# Mutating a helical minibinder against a glyoxalase-like protein

The target was a glyoxalase-like domain-containing protein from Actinomycetes, and the sequence used may represent one domain of it.

Target sequence: MHRSRLFGMLVDTPATEAGAAVSFWTAALGGSARQDPDEPEYTRVADVVPGVAVVVQAVDDRPRIHLDIETDDVEAETARLLGFGAQLVEDRGGHRILRAPGGHLVCVVPVQSSPELFAGDSRVWS

The starting binder was a helical miniprotein of 86 residues: MRTAEELQAEINEKYAELQENPDMDEDGLESIMARLRELVDEIDDWLHYHHHHGHEGAAAEADELRYSNRIVRFQVRRALAALAAQ

Backbone model:
């Protein structure tokens, strides 16, 4: 038995374009940009989807979107998603990178939300 | 210079240290955080070296190392917040 929820959608953006992308997504979705100075490659587009993070991630690669599923049991959630036809791309120890049917990346990560949000919005799996 | 695998292994080691010590005090948590911040700098040095030497895939690997580091820093912050709430 474990819990998981969609933590967020990450808009992976070439680093040279990241500033313009933050401005665009903030305006398009009506939010505000929040950045932790310790994590300059991540900018949260805050207050746009209740309970779900929208994050512009500066990367040194071509643009893509990936989803983060947060869970209290990374191994159990990974096994569950593999059972539905996801494929393991990489085991990074503390998290897993999967490819869903259709080709999109999904990262399975430990809980990043507040305990209250996770407890209230996650689903229980058996 | 350490390999990408060695950098990832230390990130994972810090996460394991956090998980195995649920009663860690503020000084212990801040020590892990400080080391993780040093690792960010080491990842940047690793990327500079490998990018300069034309090693393909270095940028993507550095991105993954940074992401892995960020995940553990989030867990340390959650632990610090839990202490502050006591």
């Amino acid at each position: 038995m474990h819990r998981s929820r969609l933590f967020g959608m990450l808009v992976d953006t070439p680093a040279t374009e990241a500033g313009a992308a933050v401005s665009f997504w903030t305006a398009a979705l009506g939010g505000s940009a929040r950045q932790d100075p310790d994590e300059p490659e991540y900018t949260r587009v805050a207050d746009v989807v209740p309970g779900v993070a929208v994050v512009v991630q500066a990367v040194d690669d071509r643009p893509r979107i990936h989803l983060d599923i947060e869970t209290d049991d990374v191994e159990a959630e990974t096994a569950r998603l593999l059972g539905f036809g996801a494929q393991l791309v990489e085991d990074r120890g503390g998290h897993r990178i999967l490819r869903a049917p259709g080709g999109h990346l999904v990262c399975v990560v430990p809980v990043q939300s507040s305990p209250e949000l996770f407890a209230g919005d996650s689903r229980v799996w058996s | 210079m350490r390999t990408a695998e060695e950098l990832q292994a230390e990130i994972n080691e810090k996460y394991a240290e956090l998980q195995e010590n649920p009663d860690m005090d503020e000084d212990g948590l801040e020590s892990i955080m400080a080391r993780l911040r040093e690792l960010v700098d080491e990842i940047d040095d690793w990327l500079h070296y490998h990018h300069h030497h034309g090693h393909e895939g270095a940028a993507a690997e550095a991105d993954e190392l940074r992401y892995s580091n960020r995940i553990v820093r989030f867990q340390v912050r959650r632990a610090l917040a839990a202490l502050a709430a006591q």

The site on the target comprised a strand surface bearing Y42, I97, C107 and V109, together with the surrounding loops. These included an acidic stretch from D36 to E41, the acidic pair D60 and D61, and a loop from R92 to H95. The binder met this surface mainly through its third helix.

Every structure here was computed, and changes in binding were predicted rather than measured. All mutations were in the binder, and residues below belong to the binder unless assigned to the target.

## A60K, R70N and F74I

This mutant was predicted to bind much more weakly than the starting design. In helix 3, R70 had lain against target Y42, formed a salt bridge with target E39 and hydrogen-bonded to target Q112. F74 had also touched that glutamine, while A60 grazed target D61. The mutant could not be placed reliably. Losing a positive charge beside an acidic loop was one plausible cause.

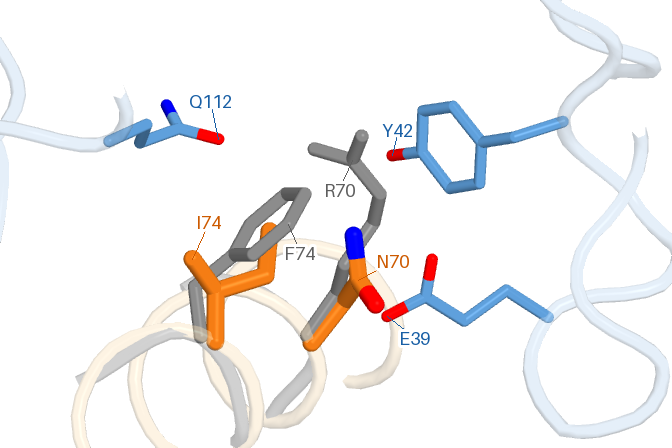
R70N and F74I overlaid on the earlier pose near target E39, Y42 and Q112, with old side chains gray, new ones orange and target residues blue. Throughout, dashed lines are the polar contacts of just the one model drawn; a bond that most other predictions lack is treated as absent in the text.

## Q8F, E61S and Y67R

Weaker binding was predicted for this combination. In helix 1, F8 still touched target R92 but lacked glutamine's hydrogen bonds to it, and S61 gave up a salt bridge to the same arginine. R67 retained contact with target C107 but lost the tyrosine's contacts with target Y42, D68 and H95. Either set of losses could have mattered.

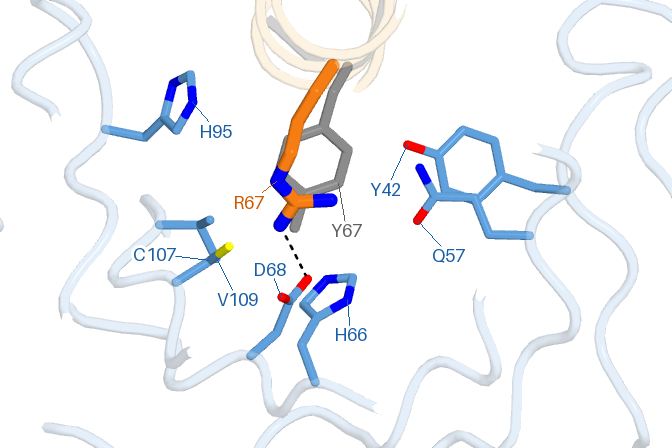
Y67R among target Y42, D68, H95 and C107.

## A59Q and I71R

With these mutations, the binder was predicted to bind far more weakly. A59 had rested against target D60, and I71 against target H95, V109 and P110. No dependable arrangement emerged, but a long, charged arginine probably suited the largely nonpolar patch beneath position 71 poorly.

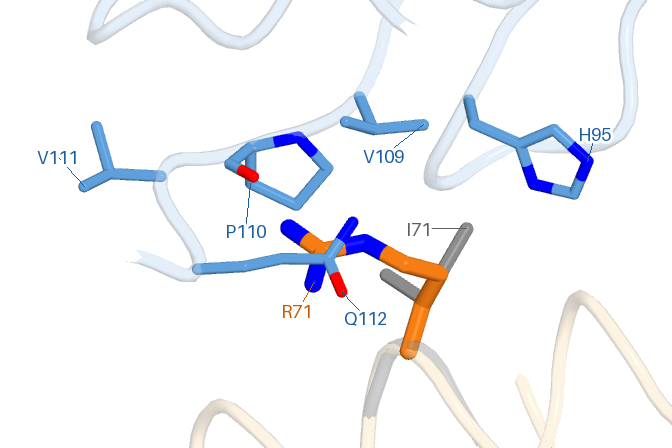
I71R overlaid on the earlier pose beside target H95, V109 and P110.

## Y15N and Y67E

Predicted binding fell sharply. Y15 in helix 1 had covered target G94, while Y67 had lain on the strand surface. The new contacts were uncertain, though a glutamate at position 67 would both remove an aromatic ring and bring negative charge near target D68.

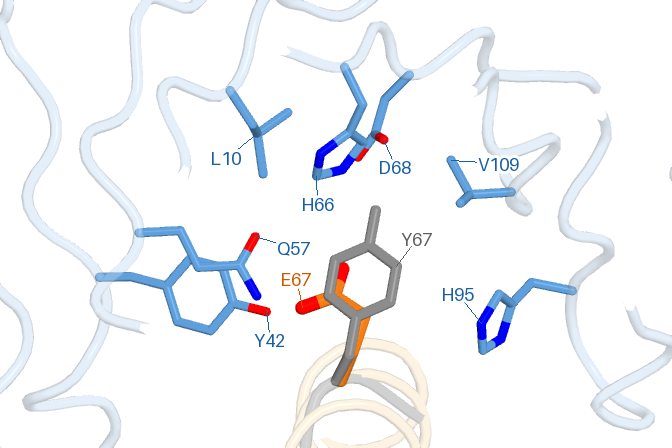
Y67E overlaid on the earlier pose near target Y42, D68 and H95.

## Y15D and E64Q

This pair was predicted to bind more weakly than the starting design, still the running best. Q64 kept the glutamate's contact with target I97 and added target R92, whereas D15 only brushed target G94. Glycine leaves backbone exposed for a flat ring to cover, so losing the tyrosine may have been the greater cost.

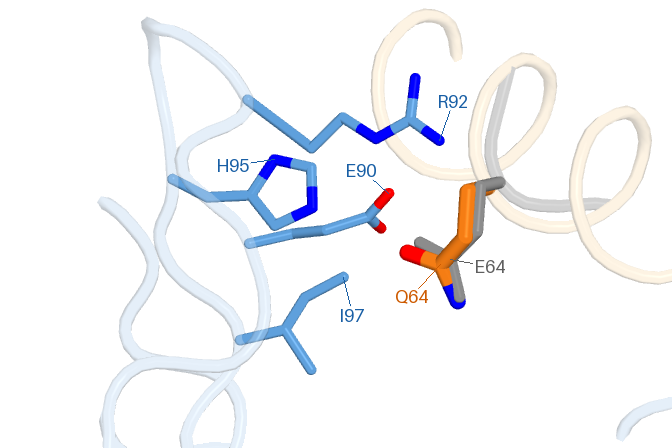
E64Q beside target E90, R92 and I97.

## N12H and R70M

Much weaker binding was predicted here, with no trustworthy placement of the binder. N12 had only skimmed target R92, G93 and G94. Methionine preserved much of R70's length but could not replace its salt bridge to target E39, suggesting that the charged tip mattered, although N12H could also have contributed.

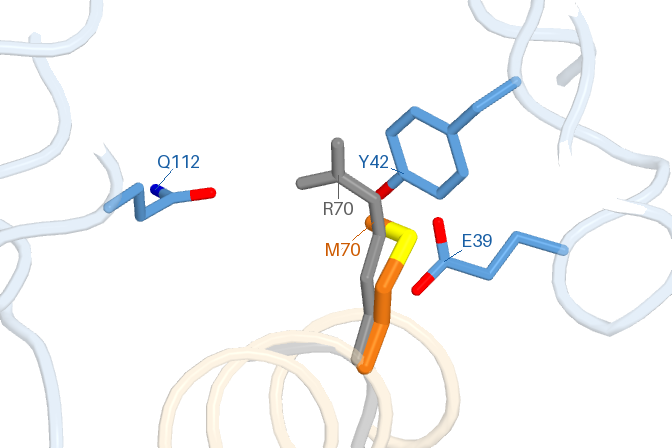
R70M overlaid on the earlier pose near target E39, Y42 and Q112.

## Y67Q, R70E and F74P

The mutant was predicted to bind far more weakly. The original side chains had together contacted target E39, Y42, H95 and Q112, and their replacements could not be located with confidence. Glutamate reversed a charge facing the acidic loop, glutamine removed a ring, and proline, lacking a backbone amide hydrogen, may have disrupted helix 3.

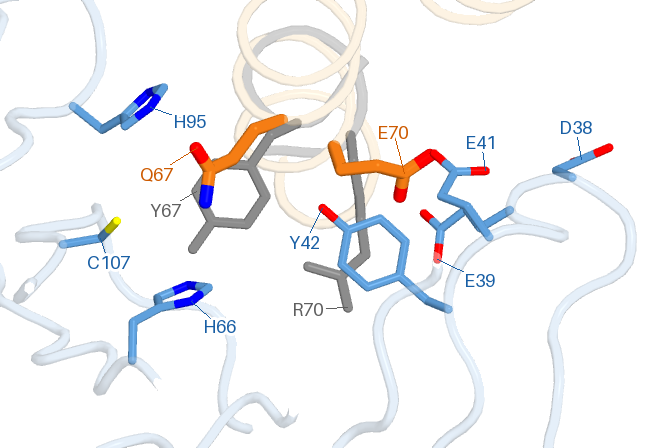
Y67Q and R70E overlaid on the earlier pose near target E39, Y42 and H95.

## E64F and I71V

This mutant was predicted to bind more tightly, and it became the running best. E64 had leaned on target I97, whereas F64 spread across target E90, R92 and I97. Charged side chains have nonpolar stems, which can support an aromatic ring. The smaller V71 stayed against target H95 and P110 but lost target V109. Elsewhere, E61 no longer sat close to the like-charged target E90, and R70 lost its hydrogen bond to target Q112. Broader packing at position 64 offered a plausible explanation, but neither mutation was tested alone.

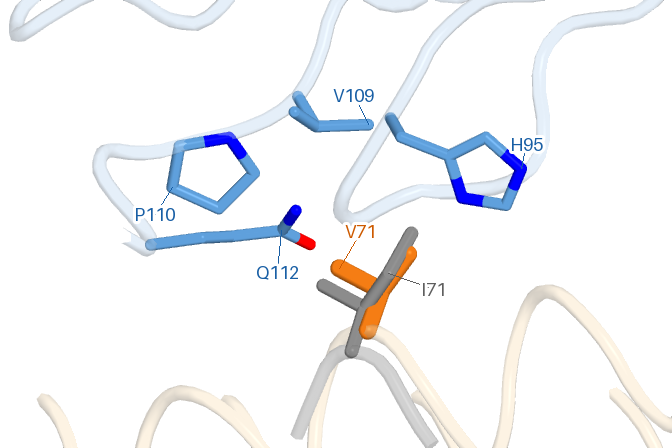
I71V beside target H95, V109 and P110.

## A60S, Y67M and F74R

Predicted binding tightened again, and all three mutations were carried forward. S60 gained a hydrogen bond to target D61, where alanine had made no lasting contact. M67 kept the packing against target H95 and C107 but gave up target Y42 and D68.

Where F74 had simply touched target Q112, R74 hydrogen-bonded to target Q112 and Y42 and formed a salt bridge with target E39. R70 switched its salt bridge to target E41 and bonded to target Q57, while R73 lost its hold on target E39. This rearrangement may have matched the acidic loop better.

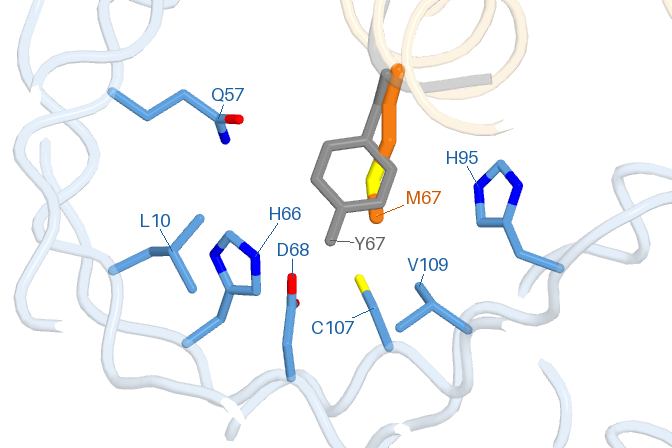
Y67M among target D68, H95 and C107.

## Y15H, R70K and R73H

Against the new running best, this mutant was predicted to bind more weakly. H15 still covered target G94, and H73 exchanged a backbone hydrogen bond at target D38 for a bond to target E39. K70 paired with target D68 in place of target E41 and Q57, and M67 lost its packing. Lysine kept the charge but perhaps could not reproduce arginine's wider hydrogen-bonding reach.

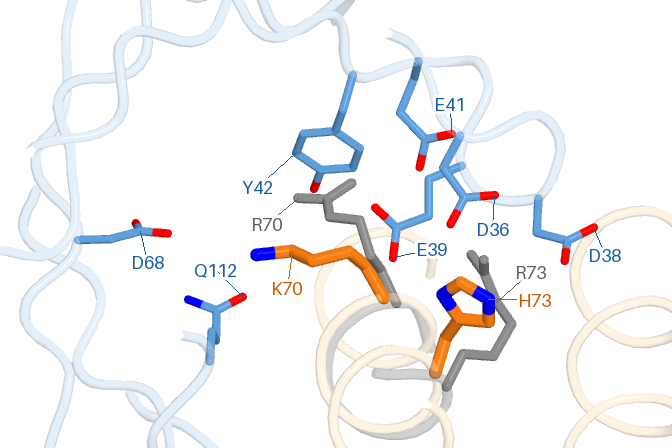
R70K and R73H near target D38, E39, E41 and D68.

## Q8F, E61S and D63A

These mutations weakened predicted binding. F8 and S61 again surrendered polar bonds to target R92, although N12 gained one to its backbone. A63 removed a negative charge near target D60 and D61, but also lost packing against target V59 and a hydrogen bond to the backbone of target D60. Any relief from repulsion apparently fell short of the combined losses.

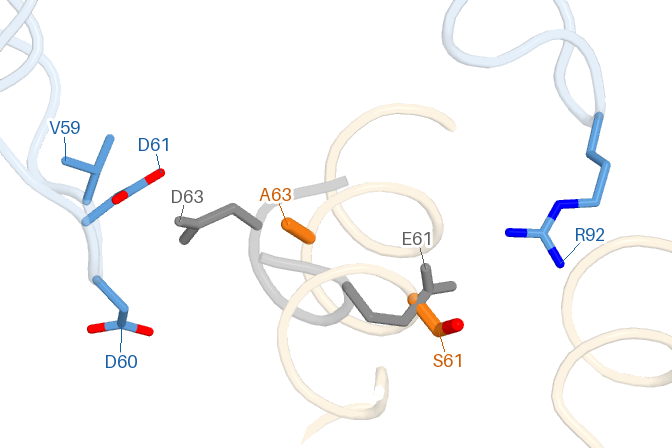
D63A and E61S near target V59, D60, D61 and R92.

## L47W, V71R and R78E

The prediction was for far weaker binding, without a credible bound structure. L47 in helix 2 had scarcely reached target D60, but V71 had sat against target H95 and P110, and R78 had bonded to the backbone of target V111 and S113. Arginine again seemed ill suited to position 71, and a glutamate side chain could not donate R78's hydrogen bonds.

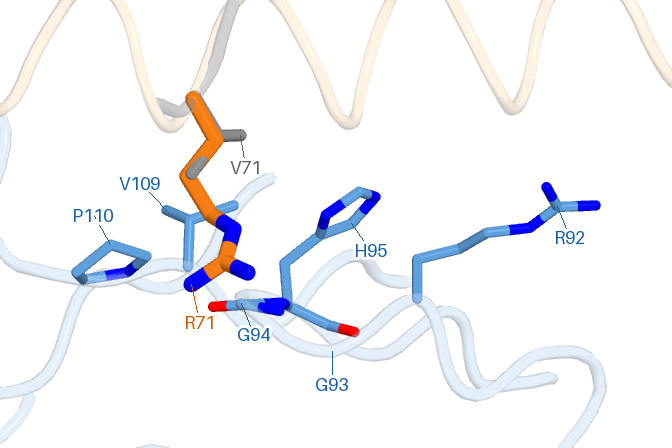
V71R overlaid on the earlier pose near target H95, V109 and P110.

## L47V, E61G and R70K

This combination was predicted to bind much more weakly. V47 lost a marginal contact with target D60, and G61 lost the salt bridge to target R92. K70 remained against target E39 and Y42 without arginine's bonds to target E41 and Q57. Salt bridges thus disappeared on both sides of the site, and glycine may also have loosened the helix.

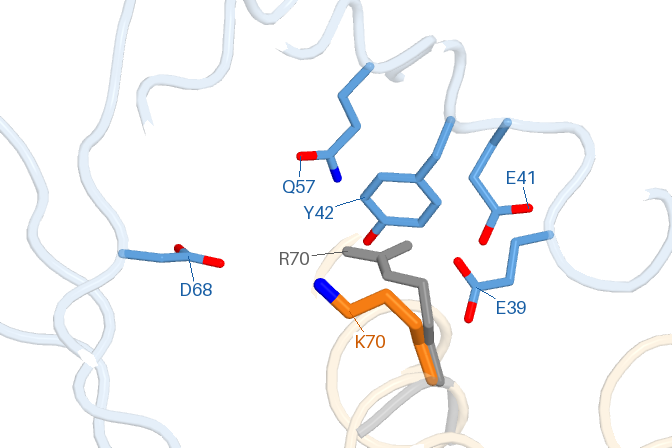
R70K among target E39, E41, Y42 and Q57.

## N12D, Q75Y and R78W

A large drop in predicted binding followed. D12 remained peripheral, like the asparagine before it. Y75 still touched target P110 and W78 reached target P115, but both positions lost hydrogen bonds to the backbone of target V111. S60 also lost its bond to target D61. Aromatic bulk seemed a poor exchange for these polar contacts.

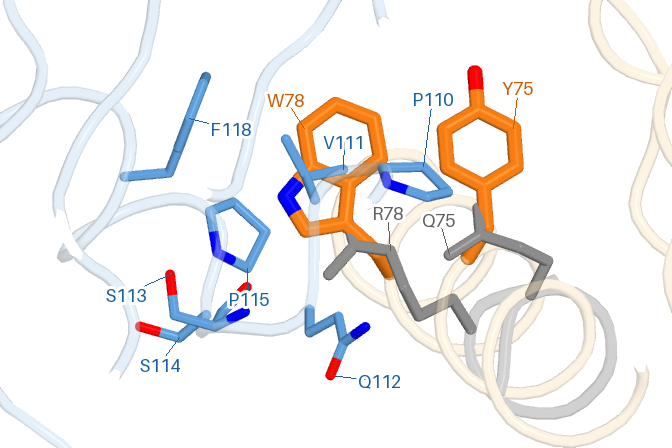
R78W and Q75Y beside target P110, V111, S113 and P115.

## R37M, L65E and R73S

The binder was predicted to bind far more weakly with these mutations, and its position was unresolved. R37 in helix 2 had formed a salt bridge with target D38, R73 had bonded to that residue's backbone, and L65 had grazed target R92. Removing two positive charges and adding a negative one probably worked against this acidic site.

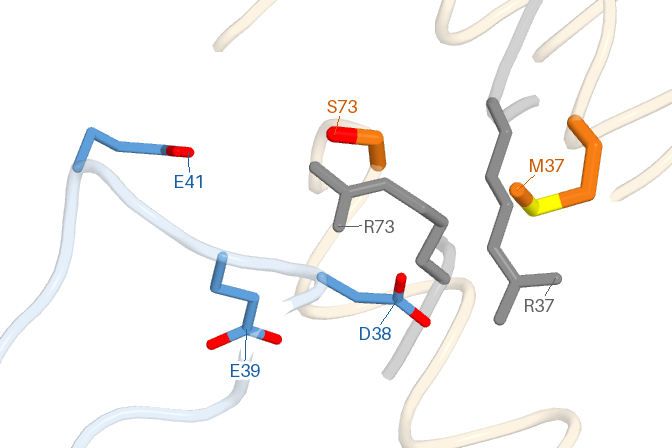
R73S and R37M overlaid on the earlier pose near target D38, E39 and E41.

## I32M, N69A and R73M

Tighter binding was predicted, making this mutant the running best. Positions 32 and 69 had no persistent target contact before or after. M73 lay against target D38, while R70 took over hydrogen bonding to that residue's backbone and released target Q57. S68 gained a bond to the backbone of target R92, but M67 lost its packing. These mixed changes did not clearly explain the gain. Alanine favors helices more than asparagine does, so an indirect benefit was possible.

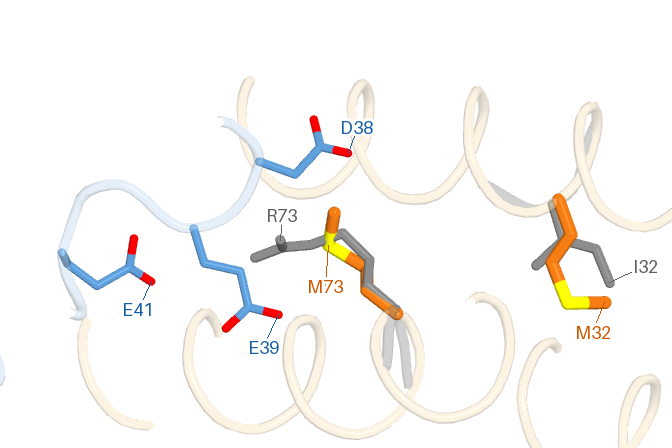
R73M and I32M shown with target D38, E39 and E41.

## Q8N, F64Y and L65F

This mutant was predicted to bind much more weakly than the running best. The shorter N8 kept a hydrogen bond to target R92 but lost glutamine's packing and backbone bond there. Y64 touched the same residues as F64, and position 65 stayed marginal. Such modest contact changes left the size of the drop unexplained.

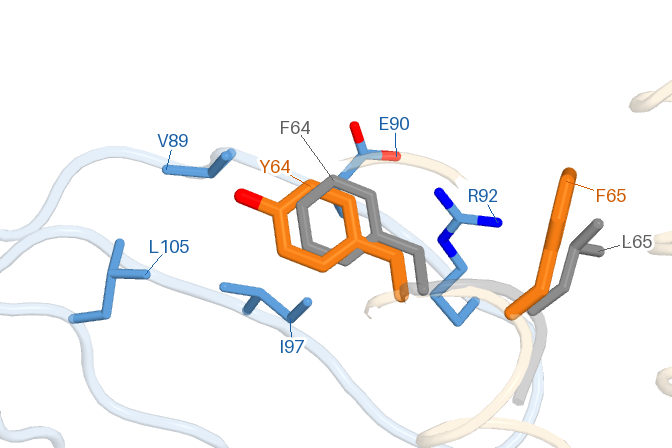
F64Y and L65F near target E90, R92 and I97.

## N12D, L47M and R74L

Predicted binding was far weaker. D12 stayed at the fringe and M47 made fuller contact with target D60, but L74 lost arginine's salt bridge to target E39 and hydrogen bond to target Q112. Q8 also lost part of its hold on target R92. Removing R74's charge was a likely cost, although N12D had appeared in another poorly faring mutant.

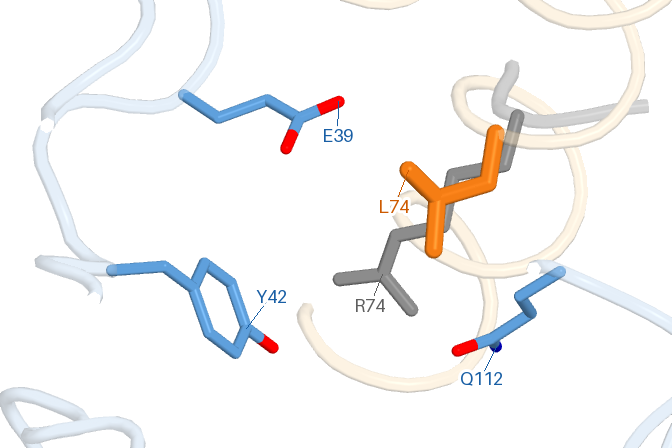
R74L beside target E39, Y42 and Q112.

## The final design and what the target wants

The overall best carried I32M, A60S, E64F, Y67M, N69A, I71V, R73M and F74R. It was predicted to bind much more tightly than the starting design, with a confidently modelled interface.

Final sequence: MRTAEELQAEINEKYAELQENPDMDEDGLESMMARLRELVDEIDDWLHYHHHHGHEGAASEADFLRMSARVVMRQVRRALAALAAQ

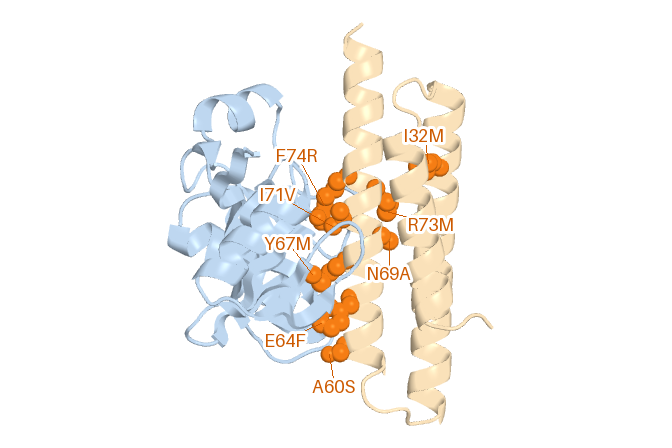
The final complex, with the target pale blue, the binder pale orange and side chains that differ from the start as orange spheres.

The predictions favored arginines at binder positions 37, 70, 74 and 77, facing the target's acidic loop from D36 to E41. Beside them, they favored nonpolar side chains: phenylalanine at 64 over target I97, and valine or isoleucine at 71 against target H95 and P110. Methionine was accommodated at 67 and 73. Polar contacts secured the edges, with Q8 and E61 holding target R92, D63 bonding to the backbone of target D60, and Q75 and R78 engaging the backbone around target V111. Y15 covered target G94.

Because mutations always came in groups, preferences at single positions remained inferences. With that limit, the predictions disfavored replacing R70, even with lysine, placing charge at 67 or arginine at 71, making position 74 nonpolar again, and trading the hydrogen bonds at the edges for aromatic bulk.